The surface that this 89-residue minibinder covers on SpaK, a type III secretion system chaperone from Pseudomonadota, consists of an exposed β-strand, a neighbouring helix, and the hydrophobic side chains between them. All structures and outcomes described here are computed, and none is measured.

Target sequence: MSEKMDDQSHSLGRSLNSVTYSPLSFSQNIHHELSSLVRDALTELGVSDQLLHGFDSHSTIAIDLNEGLSINISLVDDRLFIWSFIPIGEELLIDNARHIMPVLTTVMEYVETGHLTLGKCNDGFELKALINPGALLENKFSEVIYGFYGALKIVSSHR

Starting binder sequence: RIKIFEQTLSLRVTMGKGSSGGIFYKLAQQALKAIKKIIKERNPKNQEEIDKEIEKAEKELKEEFEKLEKDGKIEIELEVKDIEVEEEE

Modelled complex:
């Protein structure tokens, strides 16, 4: 009987999470899991097979926001990061902590550690997350970016 | 003369040699979809114009990624306008 053997979706999700915590590269795992489905979708949109070749490199996508902020998406050593630099002083960050802490303590889907991190750097702070390949496999990465945008607005705003 | 309030978002894509071009095309498409939601949030009255601007950006993105192998590096800047317009003579 066929109904008890629908394990592929469960195995796929678990395999993606397992591989993400293993040292295997993001692109190798995405290529293995998405190769037929993603190729068919990209080919249907008219993307050439040449763009489907895997390469090891650093690549960046930046969304420049009109307030001098950017949302950056980087593939570094086959790890997918979403991040933004926030040019805010520590005093202003602390003054807004009651609005910022709920953002940092809320679980965000497809973030490998479950939560966004806010780290101090030279002239401000960096909001950052390591992204699970499932976001791309499930065509949900736009929702991740939009959620990150919402978090960025809260962390970067002053009241 | 009409005073136009313009807001723009831009998408920049930079690919190094050896990048997974197909994966990054998919990521860029997802970024445009997120930009669409952001601009619609900022300007709920101009939904159809926003859809048209995003469709234009998607076509331009596709064309630029088809050139990928020639240049080995792409930088694409797409502006999507979020406009409130009052027309005057």
């Amino acid at each position: 009987m066929s109904e008890k053997m629908d394990d592929q979706s469960h195995s796929l999700g678990r395999s993606l999470n397992s591989v993400t915590y293993s040292p295997l590269s993001f692109s190798q795992n995405i290529h293995h899991e998405l190769s037929s489905l993603v190729r068919d979708a990209l080919t249907e949109l008219g993307v050439s097979d040449q763009l489907l070749h895997g390469f090891d490199s650093h690549s960046t996508i930046a969304i420049d926001l009109n307030e001098g902020l950017s949302i950056n998406i980087s593939l570094v050593d086959d790890r997918l990061f979403i991040w933004s630099f926030i040019p805010i002083g520590e005093e202003l960050l602390i003054d807004n902590a009651r609005h910022i802490m709920p953002v940092l303590t809320t679980v965000m889907e497809y973030v490998e550690t479950g939560h966004l991190t806010l780290g101090k750097c030279n002239d401000g702070f960096e909001l950052k997350a390591l992204i699970n390949p499932g976001a791309l496999l499930e065509n949900k990465f736009s929702e991740v970016i939009y959620g990150f945008y919402g978090a960025l607005k809260i962390v970067s705003s002053h009241r | 003369r009409i005073k136009i309030f313009e807001q723009t978002l831009s998408l920049r894509v930079t690919m190094g040699k050896g990048s997974s071009g197909g994966i990054f095309y998919k990521l860029a498409q997802q970024a445009l979809k997120a930009i669409k939601k952001i601009i619609k949030e900022r300007n709920p009255k101009n939904q159809e114009e926003i859809d048209k601007e995003i469709e234009k950006a998607e076509k331009e993105l596709k064309e630029e990624f088809e050139k990928l192998e020639k240049d080995g590096k792409i930088e694409i800047e797409l502006e999507v306008k979020d406009i409130e317009v009052e027309e005057e003579e």

In the starting model, the binder's first strand pairs with the target strand through backbone hydrogen bonds to target T60, A62 and D64. The binder's first helix lies alongside, running from target I61, L80 and F141 to target Y146, Y149 and K153. Each trial edits the best design so far, called the template.

Trial 1 edits Y to F at position 25 and A to Q at position 28. Placed in the template, the pair shifts predicted binding sharply for the worse. Both sit in the first helix, where Y25 has no persistent target contact and A28 only grazes target I61. The variant cannot be placed reliably on the target. Glutamine may be too large or polar for the space beside I61, although the two edits are not separated.

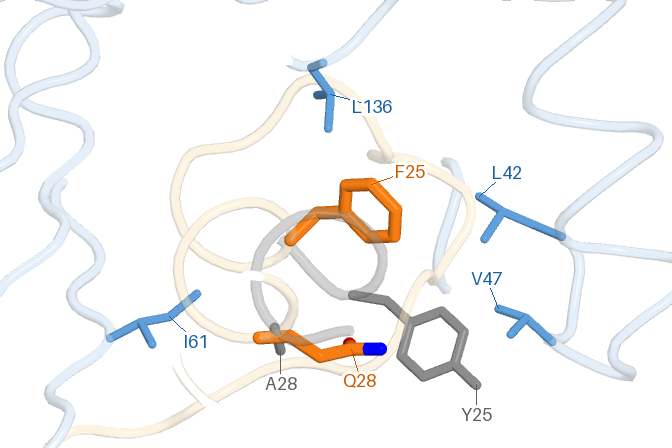
Y to F at position 25 and A to Q at position 28, overlaid on the earlier pose near target L42, V47, I61 and L136, with old side chains gray, new ones orange and target residues blue. Each close-up shows one of several predicted models, with close polar atoms joined by dashes; the text follows the consensus of the predictions, so the two can differ.

Trial 2 enters S to T at position 10 and K to R at position 26, and the predicted effect on binding is about neutral. On the strand, T10 keeps the backbone hydrogen bond to target D64 and trades a further hydrogen bond for packing. In the helix, R26 rests against target L45, whereas K26 meets target L136 and N139. Other small gains and losses accompany these exchanges, and the template stays.

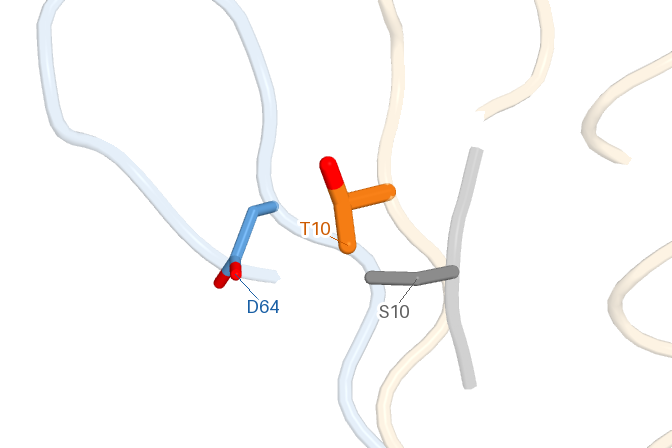
S to T at position 10, with target D64.

Trial 3 combines G to A at position 16 with F to L at position 24, and is predicted to outperform the template. In the loop, A16 keeps the backbone hydrogen bond to target S59 and adds packing against target S57 and H58. In the helix, L24 retains target S59 and I61 but gives up T60 and L75, and the pose shifts. Alanine may both fill space and restrain the loop, though either edit could supply the gain. Both are carried forward.

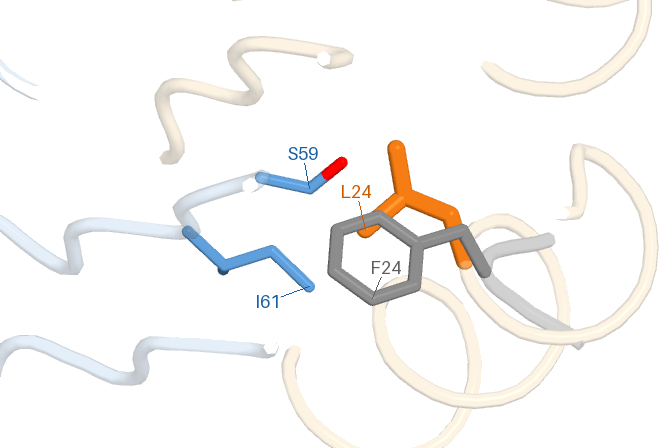
F to L at position 24, with target S59 and I61 and the old binder overlaid on the new pose.

In trial 4, R to E at position 42 and E to V at position 75 yield a binder expected to grip the target less firmly. At the end of the first helix, E42 keeps the hydrogen bond to target Y149 and forms a salt bridge with target K153, but binder E41 loses its own bridge to that lysine as the pose shifts. Position 75, on the second strand, has no lasting target contact in either form. The contacts do not establish which edit is responsible, and neither is kept.

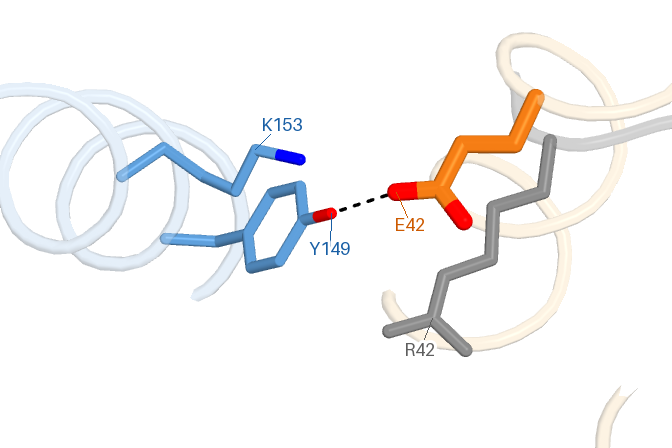
R to E at position 42, with target Y149 and K153 and the old binder overlaid on the new pose.

Trial 5 places V to H at position 13 and I to Y at position 38 in the template, shifting modelled binding very unfavorably. On the strand, H13 still meets target I61, but brings a polar ring to a hydrophobic partner. In the helix, Y38 reaches beyond target Y146 and Y149 to G150 and K153. The binder adopts a different pose, which suggests that the larger side chains do not fit the original arrangement. The edits are dropped.

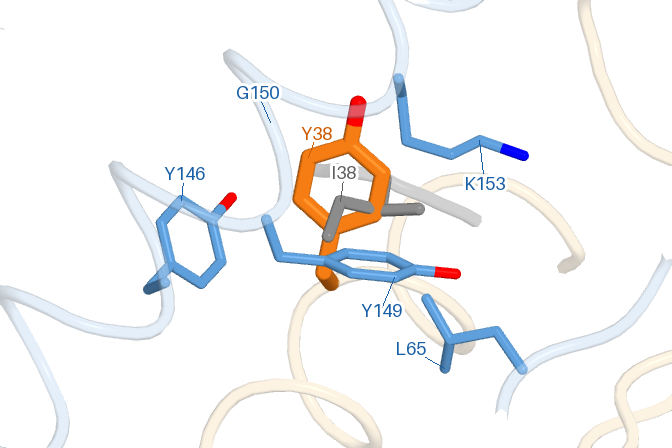
I to Y at position 38, with target L65, Y146, Y149, G150 and K153.

Trial 6 enters I to T at position 38 and R to N at position 42, with a strongly unfavorable effect on predicted binding. In the template helix, I38 lies against target Y146 and Y149, and R42 hydrogen bonds to Y149. No dependable pose emerges for the variant, which is set aside. Shorter, polar side chains plausibly leave these aromatic rings poorly covered.

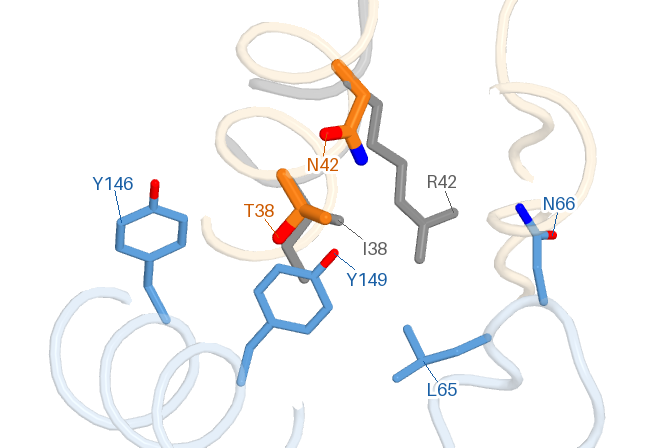
I to T at position 38 and R to N at position 42, overlaid on the earlier pose near target L65, N66, Y146 and Y149.

Trial 7 combines A to Y at position 31, I to Y at position 35 and E to Q at position 41, and is predicted to underperform the template by a wide margin. Helix residues A31 and I35 both face target I63, while E41 bonds to target Y146 and K153. The variant's placement is uncertain. The tyrosines probably crowd a closely packed region, and glutamine cannot form a salt bridge, but no single cause is isolated. The template is unchanged.

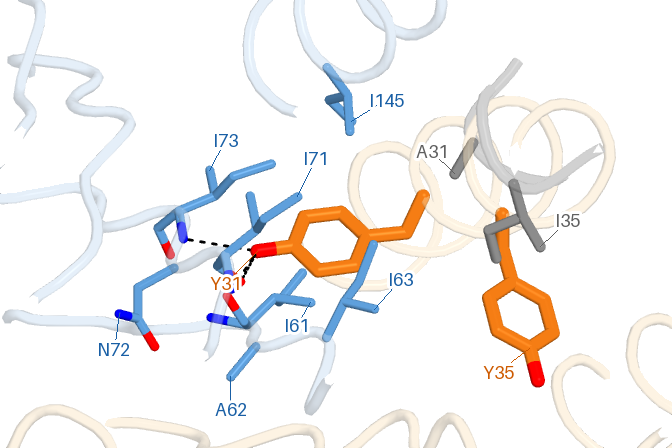
A to Y at position 31 and I to Y at position 35, with target residues including I61, I63, I71, I73 and I145.

In trial 8, Q to N at position 7, E to D at position 41 and E to R at position 64 yield a binder expected to grip about as firmly as the template. On the strand, N7 still touches target N66 but loses the hydrogen bond. The shorter D41 keeps its hydrogen bond to target Y146 and packs against it, without the salt bridge to target K153. Binder position 64, in the second helix, remains out of contact. The pose shifts and the lost polar bonds appear tolerable, but the edits are not retained.

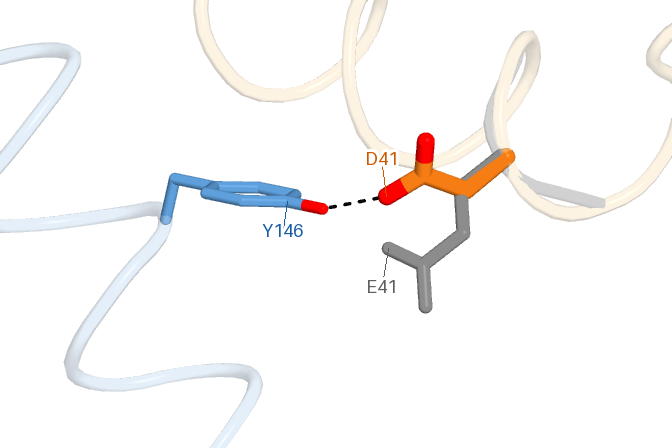
E to D at position 41, with target Y146 and the old binder overlaid on the new pose.

Trial 9 places S to T at position 10, T to N at position 14 and K to M at position 37 in the template, shifting predicted binding favorably. T10 and N14 preserve backbone pairing with target D64 and T60, each shedding an additional hydrogen bond. T10 now packs against D64, and binder L11 loses contact with target I61. In the helix, M37 covers target S142 as well as Y146. An uncharged, flexible chain may suit that surface better than lysine, though the gain belongs to the set. All three edits join the template.

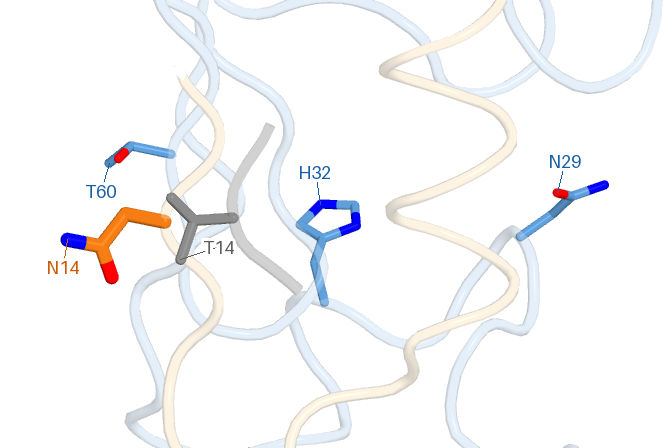
T to N at position 14, with target N29, H32 and T60.

Trial 10 enters S to F at position 20 and A to I at position 31, and the computed effect on binding is strongly unfavorable. Loop position 20 makes no stable contact before or after. I31 extends from target I63 to I61 and I73, but the pose shifts: binder A16 loses target H58, and binder S19 and L24 lose target S59. Extra bulk beneath the helix may lever the loop away. Neither edit is kept.

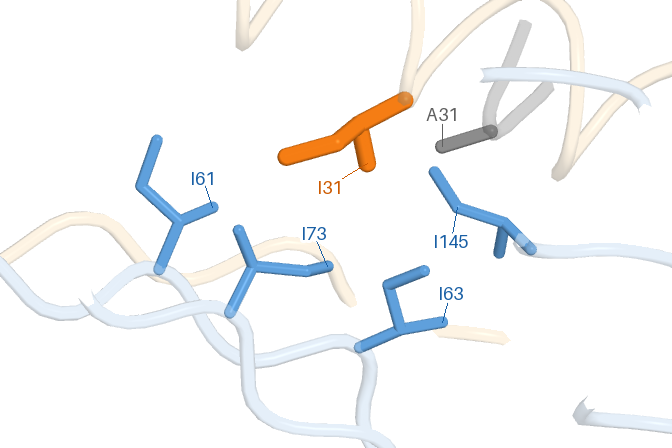
A to I at position 31, with target I61, I63, I73 and I145.

Trial 11 combines L to F at position 9 with I to E at position 35, and is predicted to fall far short of the template. Strand residue L9 normally contacts target L65, and helix residue I35 contacts target I63. The variant has no trustworthy pose and is discarded. Burying a carboxylate against isoleucine is a likely cost, and the larger ring at position 9 may add to it.

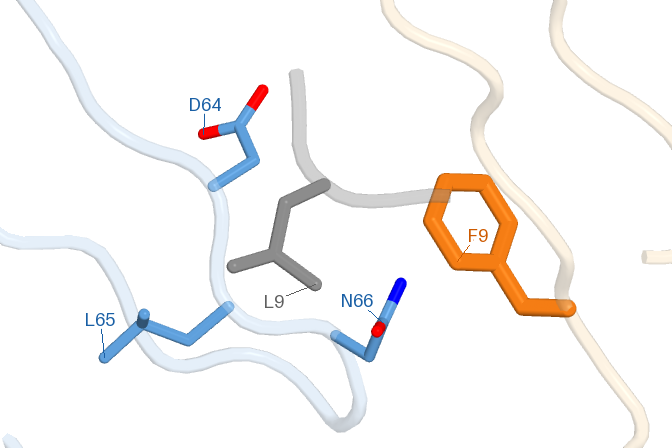
L to F at position 9, overlaid on the earlier pose near target D64, L65 and N66.

In trial 12, S to T at position 19 and S to D at position 20 yield a binder expected to grip the target more firmly. T19 keeps the hydrogen bond to target S59 and also packs against it, consistent with threonine's added methyl group. D20, like the serine it replaces, has no persistent target contact, so any contribution may come through the shape of the loop. Both edits are carried forward.

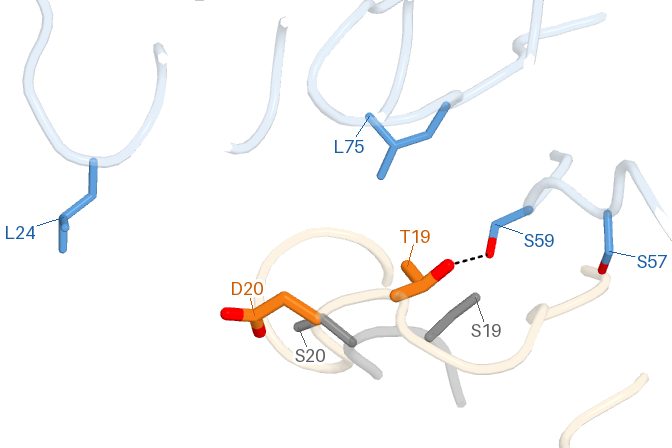
S to T at position 19 and S to D at position 20, with target L24, S57, S59 and L75.

Trial 13 places L to R at position 9 and A to I at position 31 in the template, producing a large unfavorable shift in predicted binding. The charged R9 loses leucine's contact with target L65. I31 again reaches target I61, I63 and I73, and the binder takes a different pose. The edits are rejected. Every enlargement of A31 accompanies a large loss, suggesting a size limit, although it is never edited alone.

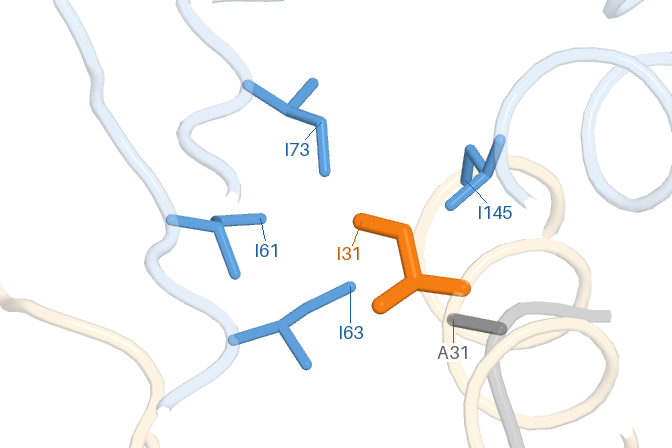
A to I at position 31, with target I61, I63, I73 and I145 and the old binder overlaid on the new pose.

Trial 14 enters I to Y at position 23 and R to E at position 42, with a favorable effect on modelled binding. Early in the helix, I23 only brushes target L75 and L136, whereas the tyrosine ring lies against both. E42 again bonds to target Y149 and K153, and this time binder E41 keeps its salt bridge. Since E42 also appears in the unfavorable trial 4, Y23 is a plausible source of the gain, but the companion edits and templates differ. Both edits enter the template.

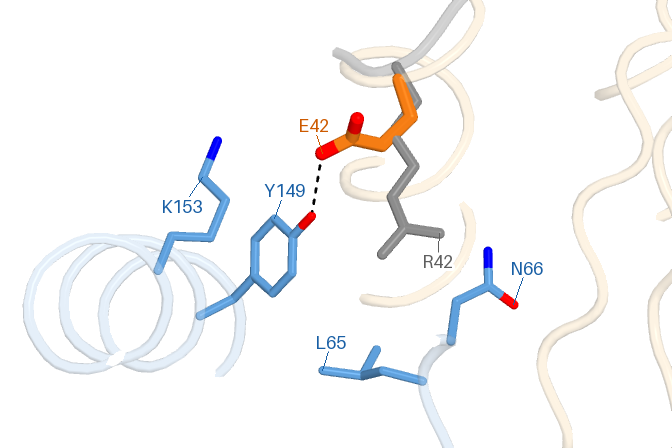
R to E at position 42, with target L65, N66, Y149 and K153.

Trial 15 combines R to G at position 1 with L to V at position 27, and is predicted to underperform the template. The terminal residue has no lasting target contact in either form. In the helix, V27 retains target L80, L136 and F141 and adds I61 and I73. Binder L11, R12 and L24 also gain packing, while binder K26 loses target L136. These contacts do not explain the decline, and the template stands.

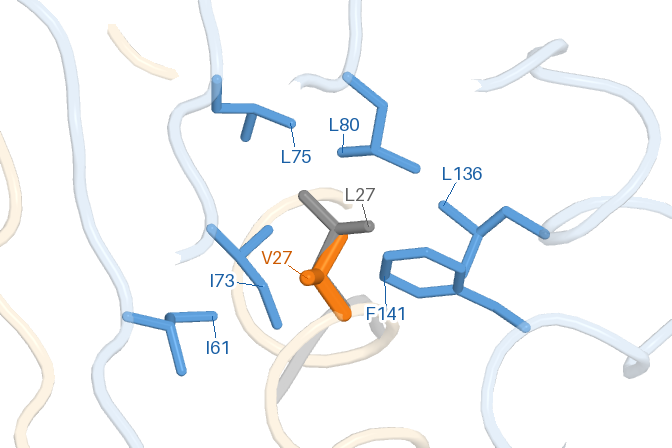
L to V at position 27, with target I61, I73, L75, L80, L136 and F141 and the old binder overlaid on the new pose.

In trial 16, N to T at position 14 and M to R at position 15 yield a binder expected to grip about as firmly as the template. Position 14 pairs with target T60 through its backbone either way, and position 15 only skims target S59. Binder A31 loses its contact with target I63. Side-chain identity seems to matter little at this end of the strand, and the edits are not adopted.

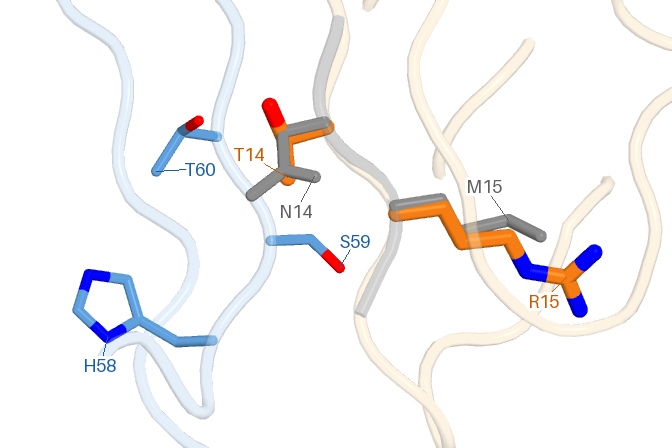
N to T at position 14 and M to R at position 15, with target H58, S59 and T60.

Trial 17 places L to V at position 27 and E to N at position 88 in the template, leaving predicted binding about where it was. V27 keeps leucine's partners and adds target I61, while binder K26 again loses target L136. Position 88, in the tail, forms no stable contact before or after. Valine thus appears tolerable here, so the decline in trial 15 cannot be assigned to it alone. The template is retained.

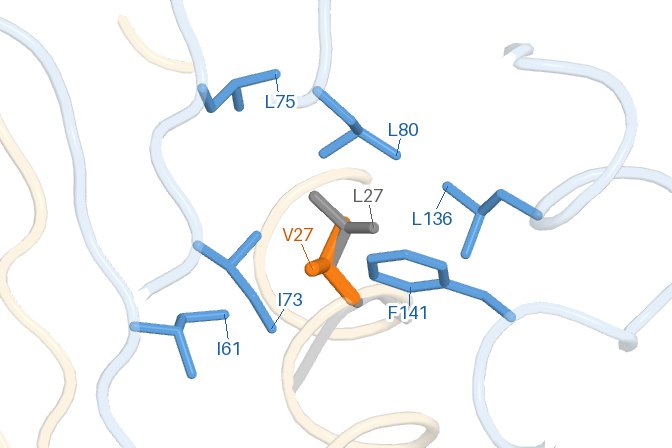
L to V at position 27, with target I61, I73, L75, L80, L136 and F141.

The best design overall comes from trial 14 and is predicted to bind far better than the start, with a confidently modelled interface. It carries T10, N14, A16, T19, D20, Y23, L24, M37 and E42.

Final binder sequence: RIKIFEQTLTLRVNMAKGTDGGYLYKLAQQALKAIKMIIKEENPKNQEEIDKEIEKAEKELKEEFEKLEKDGKIEIELEVKDIEVEEEE

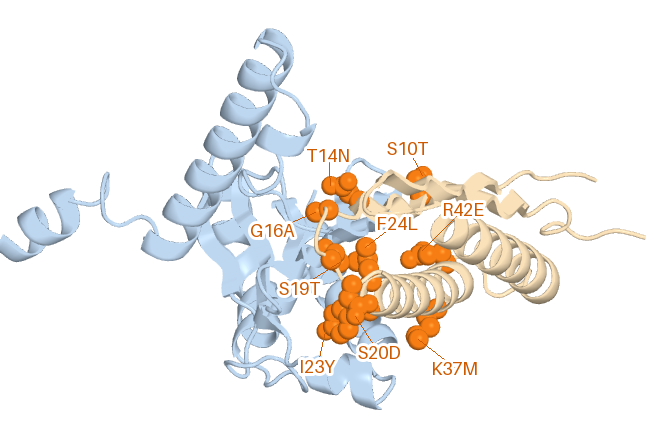
The whole final complex, with the target pale blue, the binder pale orange and side chains that differ from the start as orange spheres.

The predictions favor a binder whose backbone at positions 10, 12 and 14 pairs with the target strand, with aliphatic L9 and V13 against target L65 and I61, and R12 bridging to target D64. In the loop, they favor small A16 and hydroxyl-bearing T19 against target S57 to S59. The favored helix presents an aromatic residue at 23, aliphatic residues at 24, 27, 35 and 38, alanines at 31 and 34, and methionine at 37. Its polar anchors are Q30, beside target F141 and S142, and glutamates at 41 and 42, facing target Y146, Y149 and K153. Because the edits come in groups, individual preferences remain inferences. The predictions argue against added bulk at binder positions 28 and 31, charged or aromatic residues at 9 and 35, and polar or oversized replacements at 13 and 38, even where a larger side chain touches more of the target.